The target is a BLUF domain-containing protein from Acinetobacter: MMFQLCYVSTSASSENEILMDLRDILGEARDFNVQHDITGVLYFADKYFFQCLEGDEDAIKILYEKLKNDKRHYELRNFQPKTIQTAHFSKWAMKYVNRSGDVHDYFKSLGLDGFQPYELKDEEIDHFLVKLYELNADQV

The starting design is a 67-residue minibinder: MISAAELLEQAIEKIYLEFNQKIARYLRENPGESGKSKRRRIRRMRDNFLDDVSDFALIFYQYLRRQ

This is the structural model for those sequences.
Amino acid sequence: MMFQLCYVSTSASSENEILMDLRDILGEARDFNVQHDITGVLYFADKYFFQCLEGDEDAIKILYEKLKNDKRHYELRNFQPKTIQTAHFSKWAMKYVNRSGDVHDYFKSLGLDGFQPYELKDEEIDHFLVKLYELNADQV
Amino acid sequence: MISAAELLEQAIEKIYLEFNQKIARYLRENPGESGKSKRRRIRRMRDNFLDDVSDFALIFYQYLRRQ
Repeated sequence: MMFQLCYVSTSASSENEILMDLRDILGEARDFNVQHDITGVLYFADKYFFQCLEGDEDAIKILYEKLKNDKRHYELRNFQPKTIQTAHFSKWAMKYVNRSGDVHDYFKSLGLDGFQPYELKDEEIDHFLVKLYELNADQV
Repeated sequence: MISAAELLEQAIEKIYLEFNQKIARYLRENPGESGKSKRRRIRRMRDNFLDDVSDFALIFYQYLRRQ
């Protein structure tokens, strides 16, 4: 049984900072997650982050407290935490998904104008995670 | 003021250096670890490194389009 925590946030990075901030965020997340057997996904578009973390509850709670204090984003809101049997993103310490038309279309199907993660409902999260899992970095 | 080429070079060098340092640290701190366990851990660090390089290239490409 594994703990799953999903949250949204808003990037505090300026246009001149975002390149290296994203690089640093991903590198730091992968380092921590490998050490603590956490896996997950990060989606970033339109200044918004969506992240899913899967693994040990205590480790994820420690990580989430660190994330709350990270100055590179703000206005964090978590969705209902869950206990799951199988990780969705077990292949990745952190899967990074770049801005995607498929995600844009998914949100449009929900009646939203593109990626609006603060507007997601708890019951919509599982389907969104499936969409993120299906996207591969090599989708040219 | 740093050019886009310098930013790319600095970021790639940083990713590579961090990977090498992580492997060296792991080997120093785990001298008695079995060959099977060691290979698995190094493979996971390699996979993270490959993801870091690949994702940065994509992020950097989008950065260039906005310049």

Two binder helices lie against a mostly helical site. The target offers a hydrophobic patch (L19, M20, L22 and Y96) beside a run of charged residues (R23, D24, R30, D31 and D37). Every structure and binding effect described here is a computational prediction, not a measurement. Each design is made from, and compared with, the best so far, called the incumbent.

## D52→W and L58→M

Binder D52 forms a salt bridge with target R30, and binder L58 rests against target N98. What would you expect from D52→W together with L58→M?

Expect weaker binding, so the starting design stays. The model cannot place this binder with confidence, leaving no new contacts to read. Trading a charge partner of R30 for a bulky ring is a plausible cause, but either mutation could contribute.

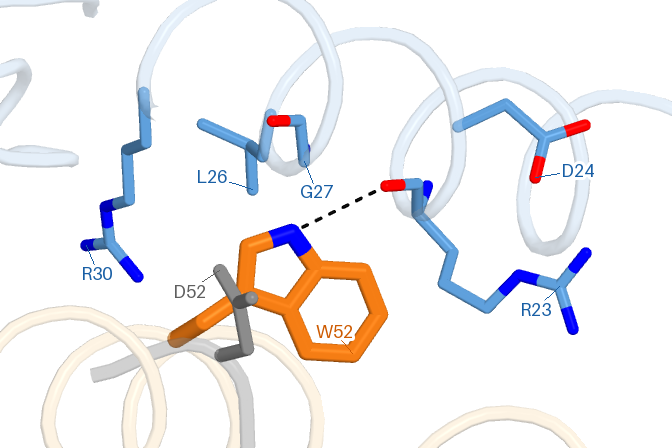
D52→W, with the old side chain gray, the new one orange, and target R23, D24, L26, G27 and R30 blue. Here and below, any dashes link polar atoms that lie close in one sampled model; the description keeps to bonds found in a majority of the models.

## Q62→E and Y63→W

Binder Q62 hydrogen-bonds to target N98, while binder Y63 leans on target L19. Do Q62→E and Y63→W leave binding unchanged?

No, predicted binding goes up sharply, and this design becomes the incumbent. W63 keeps the L19 contact and hydrogen-bonds to the backbone of target E15. E62 only grazes N98, and binder I59 slips off L19. Tryptophan's broad ring and NH donor may suit this spot, though the two mutations share the credit.

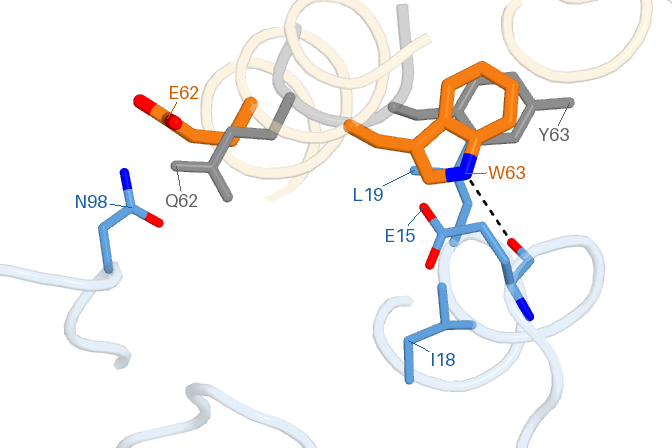
Q62→E and Y63→W with target E15, I18, L19 and N98.

## D55→M and L58→Q

Binder D55 pairs with target R30 and lies against target Y96, while binder L58 now just brushes target N98. Any binding penalty from D55→M with L58→Q?

Yes, a large predicted penalty, and neither is kept. No reliable arrangement of the complex emerges. Methionine cannot balance R30's positive charge, which may explain the loss, although L58 changes too.

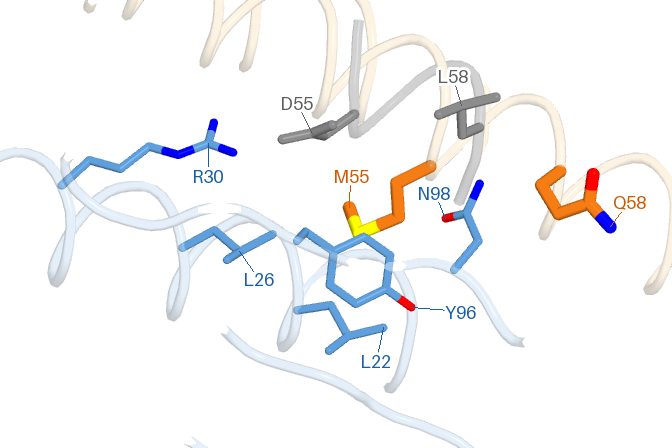
D55→M and L58→Q with target L22, L26, R30, Y96 and N98.

## M45→Y

M45, on the binder's second helix, has no lasting contact with the target. Is it true that M45→Y would leave binding unaffected?

No, binding is predicted to rise, and Y45 joins the incumbent. Its ring settles against target V34, probably burying more hydrophobic surface. Meanwhile, binder R25 takes over the salt bridge to target D31 from binder K22.

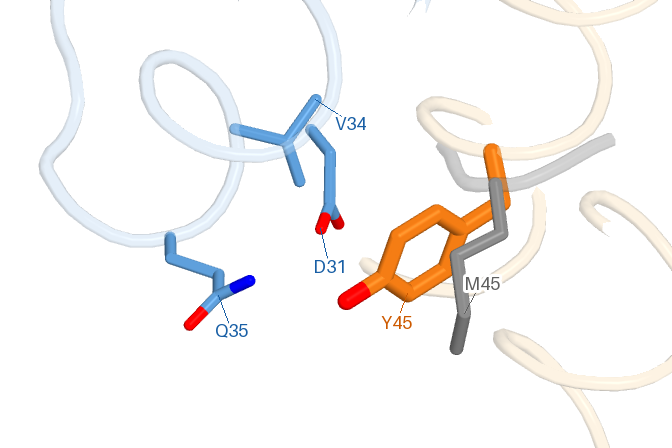
M45→Y with target D31, V34 and Q35.

## R25→Y and R41→S

Binder R25 now pairs with target D31, and binder R41 skims target V34 and Q35. What would you expect if R25→Y and R41→S were applied?

Expect much weaker binding, so both arginines stay. Neither new side chain holds a target contact, and binder K22's renewed bridge to D31 does not compensate. Two long, positive side chains are gone near an acidic stretch of the target, and either loss could matter.

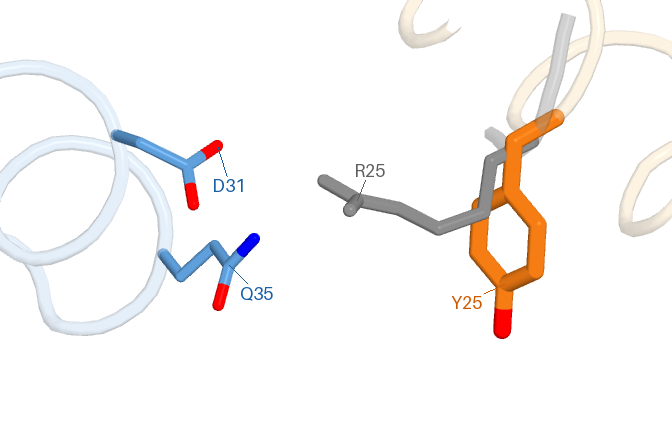
R25→Y with target D31 and Q35.

## L58→S

L58, on the binder's second helix, makes only glancing contact with target N98. Does L58→S alone leave binding unchanged?

No, computed binding goes down, and leucine is retained. Serine meets N98 just as lightly, but binder Q67 loses a hydrogen bond to target E15. Serine favors helices less than leucine does, so it may loosen this end of the binder.

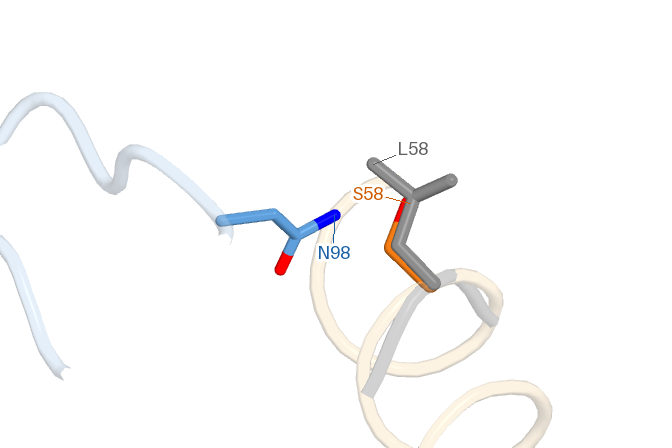
L58→S with target N98.

## R41→H and F56→I

Binder R41 lightly touches target V34 and Q35, while binder F56 presses against target L19 and R23. Any binding penalty from R41→H plus F56→I?

Yes, the predicted penalty is heavy, and the incumbent stands. H41 has no steady partner, while I56 still reaches L19 and R23. Binder R44 even gains a hydrogen bond to the V34 backbone, and binder I59 returns to L19. These contacts hardly explain so large a drop. The missing charge, the missing aromatic surface or both may be responsible.

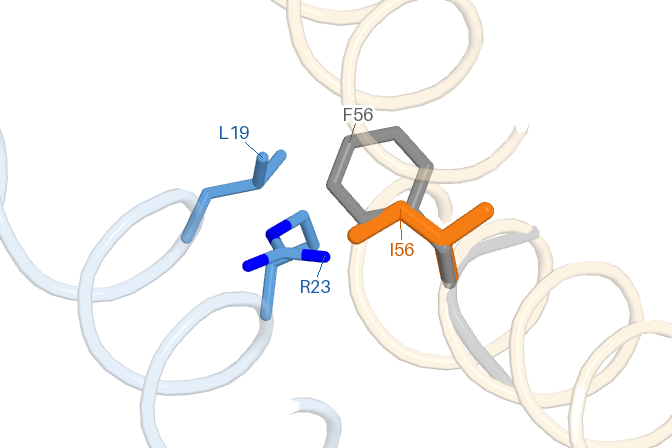
F56→I with target L19 and R23.

## A11→S

A11, on the binder's first helix, sits against target M20 and R23. Is it true that A11→S would leave binding unaffected?

No, modelled binding rises, and S11 is carried forward. Serine stays against R23 and adds a hydrogen bond to it, the likely source of the gain. Binder L7 picks up the M20 contact, while binder E18 gives up its salt bridge with R23.

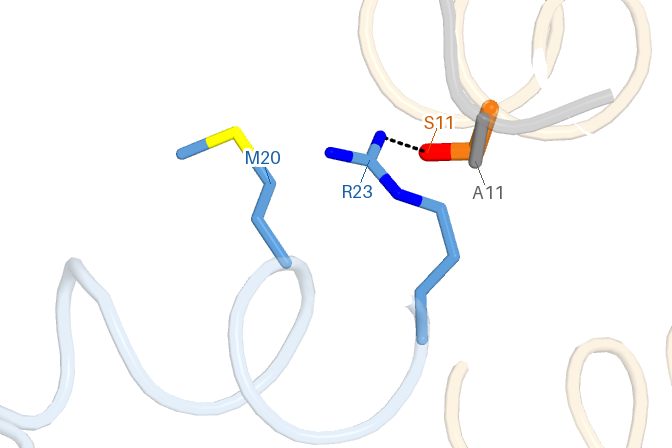
A11→S with target M20 and R23.

## K14→D

Binder K14 forms a salt bridge with target D24 but also lies near the like charge of target R23. What would you expect from K14→D?

Expect weaker binding, so lysine stays. Aspartate pairs with R23 and loses the bridge to D24. Reversing a charge between two oppositely charged neighbors probably just moves the repulsion, and D24 appears to be the more useful partner.

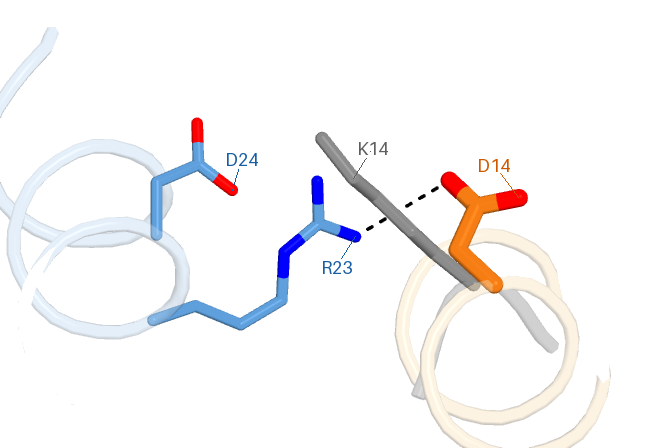
K14→D with target R23 and D24.

## Q21→N

Q21, on the binder's first helix, makes no stable target contact. Does Q21→N leave binding unchanged?

Yes, predicted binding is about the same, and the incumbent remains. Asparagine is also out of contact, so a shorter amide presumably matters little. Binder L7 loses touch with target M20 at no evident cost.

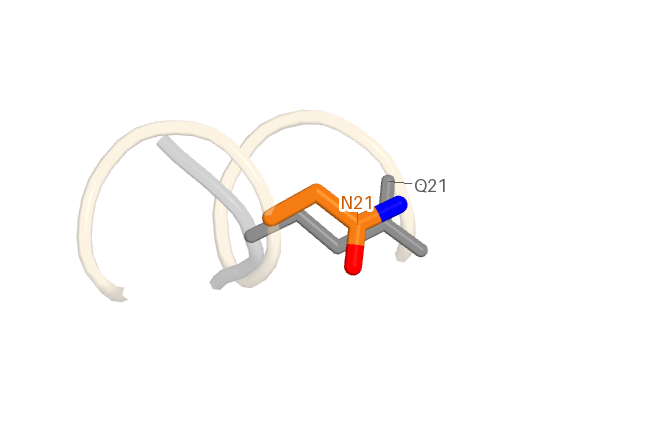
Q21→N, with no target residue near enough to show.

## I23→V

Binder I23, also on the first helix, has no regular partner on the target. Any binding penalty from I23→V?

Yes, a penalty is predicted, and isoleucine stays. Valine makes no steady contact either, yet binder K22 loses a hydrogen bond to the backbone of target G27, and binder R25 loses its bridge to target D31. I23 may support the internal packing that positions those neighbors.

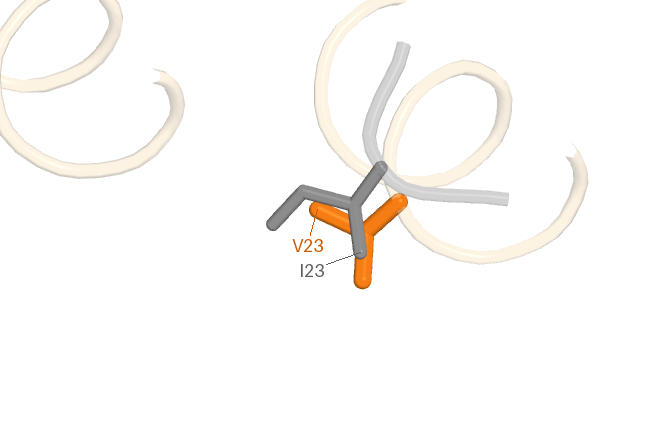
I23→V, with no target residue close enough to draw.

## L7→I

Early in the first helix, binder L7 lies against target L19 and M20. Is it true that L7→I would leave binding unaffected?

Yes, computed binding is essentially unaffected, so the incumbent keeps leucine. Isoleucine holds L19 but not M20, and binder Y45 gains a hydrogen bond to target D31. Either hydrophobic shape seems adequate here.

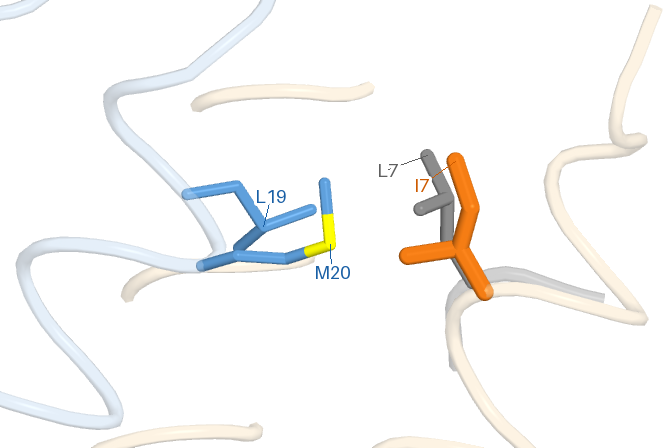
L7→I with target L19 and M20.

## R41→L

In the incumbent, binder R41 now rests on target V34. What would you expect from R41→L by itself?

Expect weaker binding, so the mutation is dropped. Leucine scarcely reaches V34. Binder R25 yields its bridge with target D31 to binder K22, which lets go of the target G27 backbone. Arginine's length or charge seems to matter, consistent with the earlier designs carrying serine or histidine here.

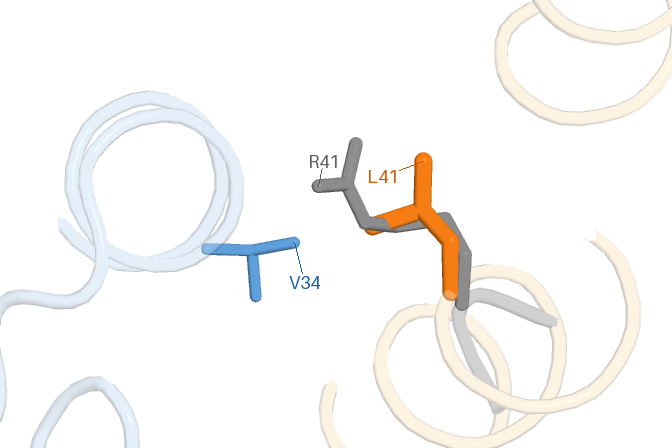
R41→L with target V34.

## K14→E and D52→S

Binder K14 pairs with target D24 beside target R23, and binder D52 pairs with target R30. Do K14→E and D52→S leave binding unchanged?

No, predicted binding goes down steeply, and both are discarded. E14 switches to R23, and S52 offers R30 only a hydrogen bond. Binder K22, R41 and R66 also lose their holds on target G27, V34 and E15, respectively. Giving up both original charge pairs probably hurts, though their shares cannot be separated.

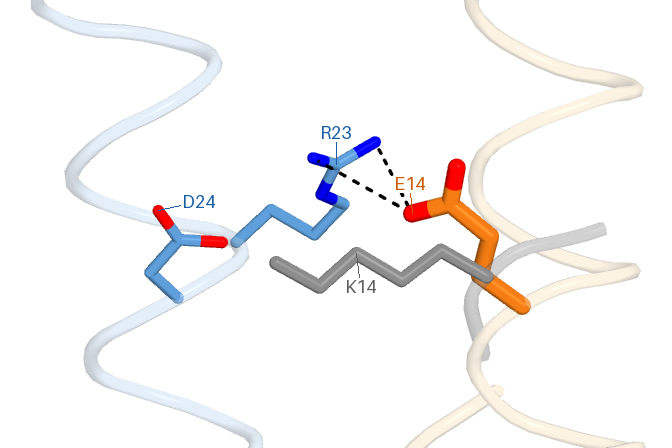
K14→E with target R23 and D24.

## I59→Y

On the second helix, binder I59 nestles among target L19, L22 and Y96. Any binding penalty from I59→Y?

Yes, the model predicts a penalty, and I59 remains. Tyrosine keeps those partners, reaches target R23 and L26, and hydrogen-bonds to the R23 backbone, so the contacts do not explain the loss. The larger ring may crowd the patch, or its hydroxyl may be costly to bury.

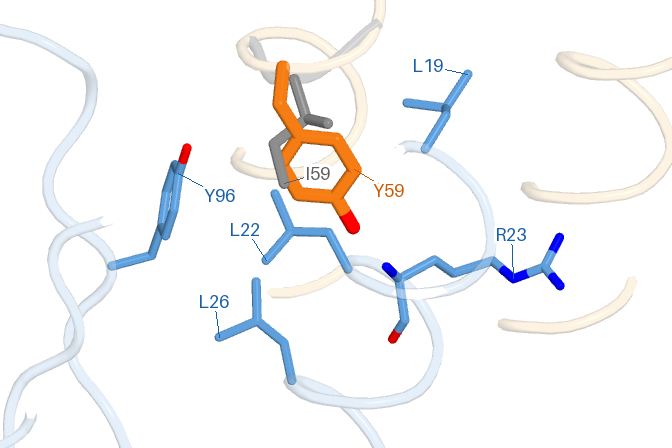
I59→Y with target L19, L22, R23, L26 and Y96.

## K22→F

Binder K22 hydrogen-bonds to the backbone of target G27 and lies along target D31. Is it true that K22→F would leave binding unaffected?

No, binding is predicted to drop greatly, and lysine is kept. Phenylalanine still touches D31 but cannot donate the hydrogen bond. A nonpolar ring is probably a poor substitute for an amine beside a backbone carbonyl and an acid.

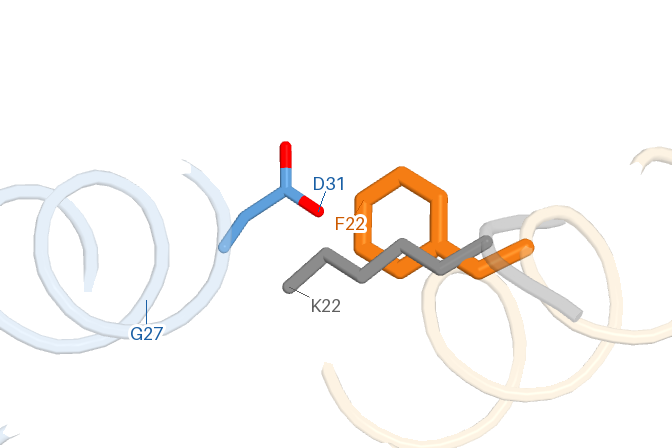
K22→F with target G27 and D31.

## R66→K

At the end of the second helix, binder R66 forms a salt bridge with target E15. What would you expect from R66→K?

Expect roughly unchanged binding, which leaves the incumbent in place. Lysine keeps the charge but forms no persistent contact, suggesting that this particular bridge contributes little.

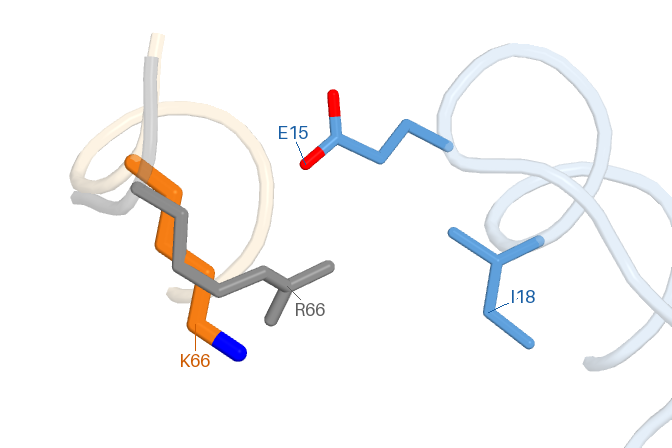
R66→K with target E15 and I18.

## The resulting design

The best design carries A11→S, M45→Y, Q62→E and Y63→W: MISAAELLEQSIEKIYLEFNQKIARYLRENPGESGKSKRRRIRRYRDNFLDDVSDFALIFYEWLRRQ

It is predicted to bind far better than the starting design, and its interface is modelled with confidence.

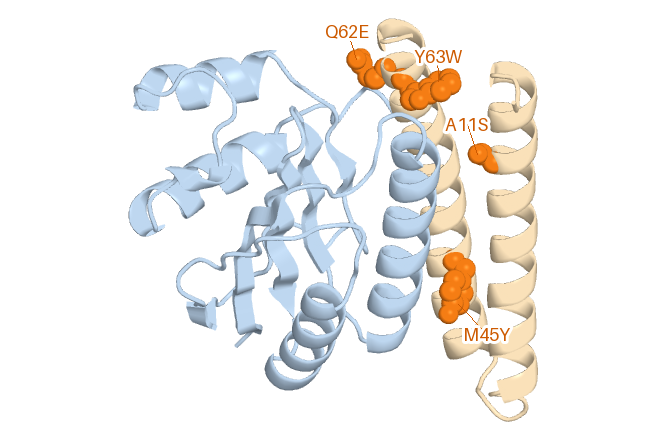
The whole final complex, with the target pale blue, the binder pale orange, and side chains that differ from the start as orange spheres.

The predictions favor hydrophobic cover for the patch around target L19, supplied by binder L7, F56, I59, F60 and W63, the last introduced together with E62. They also favor an aromatic ring at binder position 45, against target V34, and a small hydrogen-bonding residue at position 11, beside target R23.

For charge, they favor acids at binder positions 52 and 55 facing target R30, although those positions change only alongside other mutations. Long, positive side chains suit binder K14 near target D24, binder K22 and R25 near target G27 and D31, and binder R41 and R44 near target V34 and D37.

Conservative mutations at binder positions 7, 21 and 66 appear tolerated. The predictions argue against reversing the binder's charge at 14, removing it at 22 or 41, putting tyrosine at 59, or shrinking I23 and L58, which seem to matter despite having little or no contact with the target.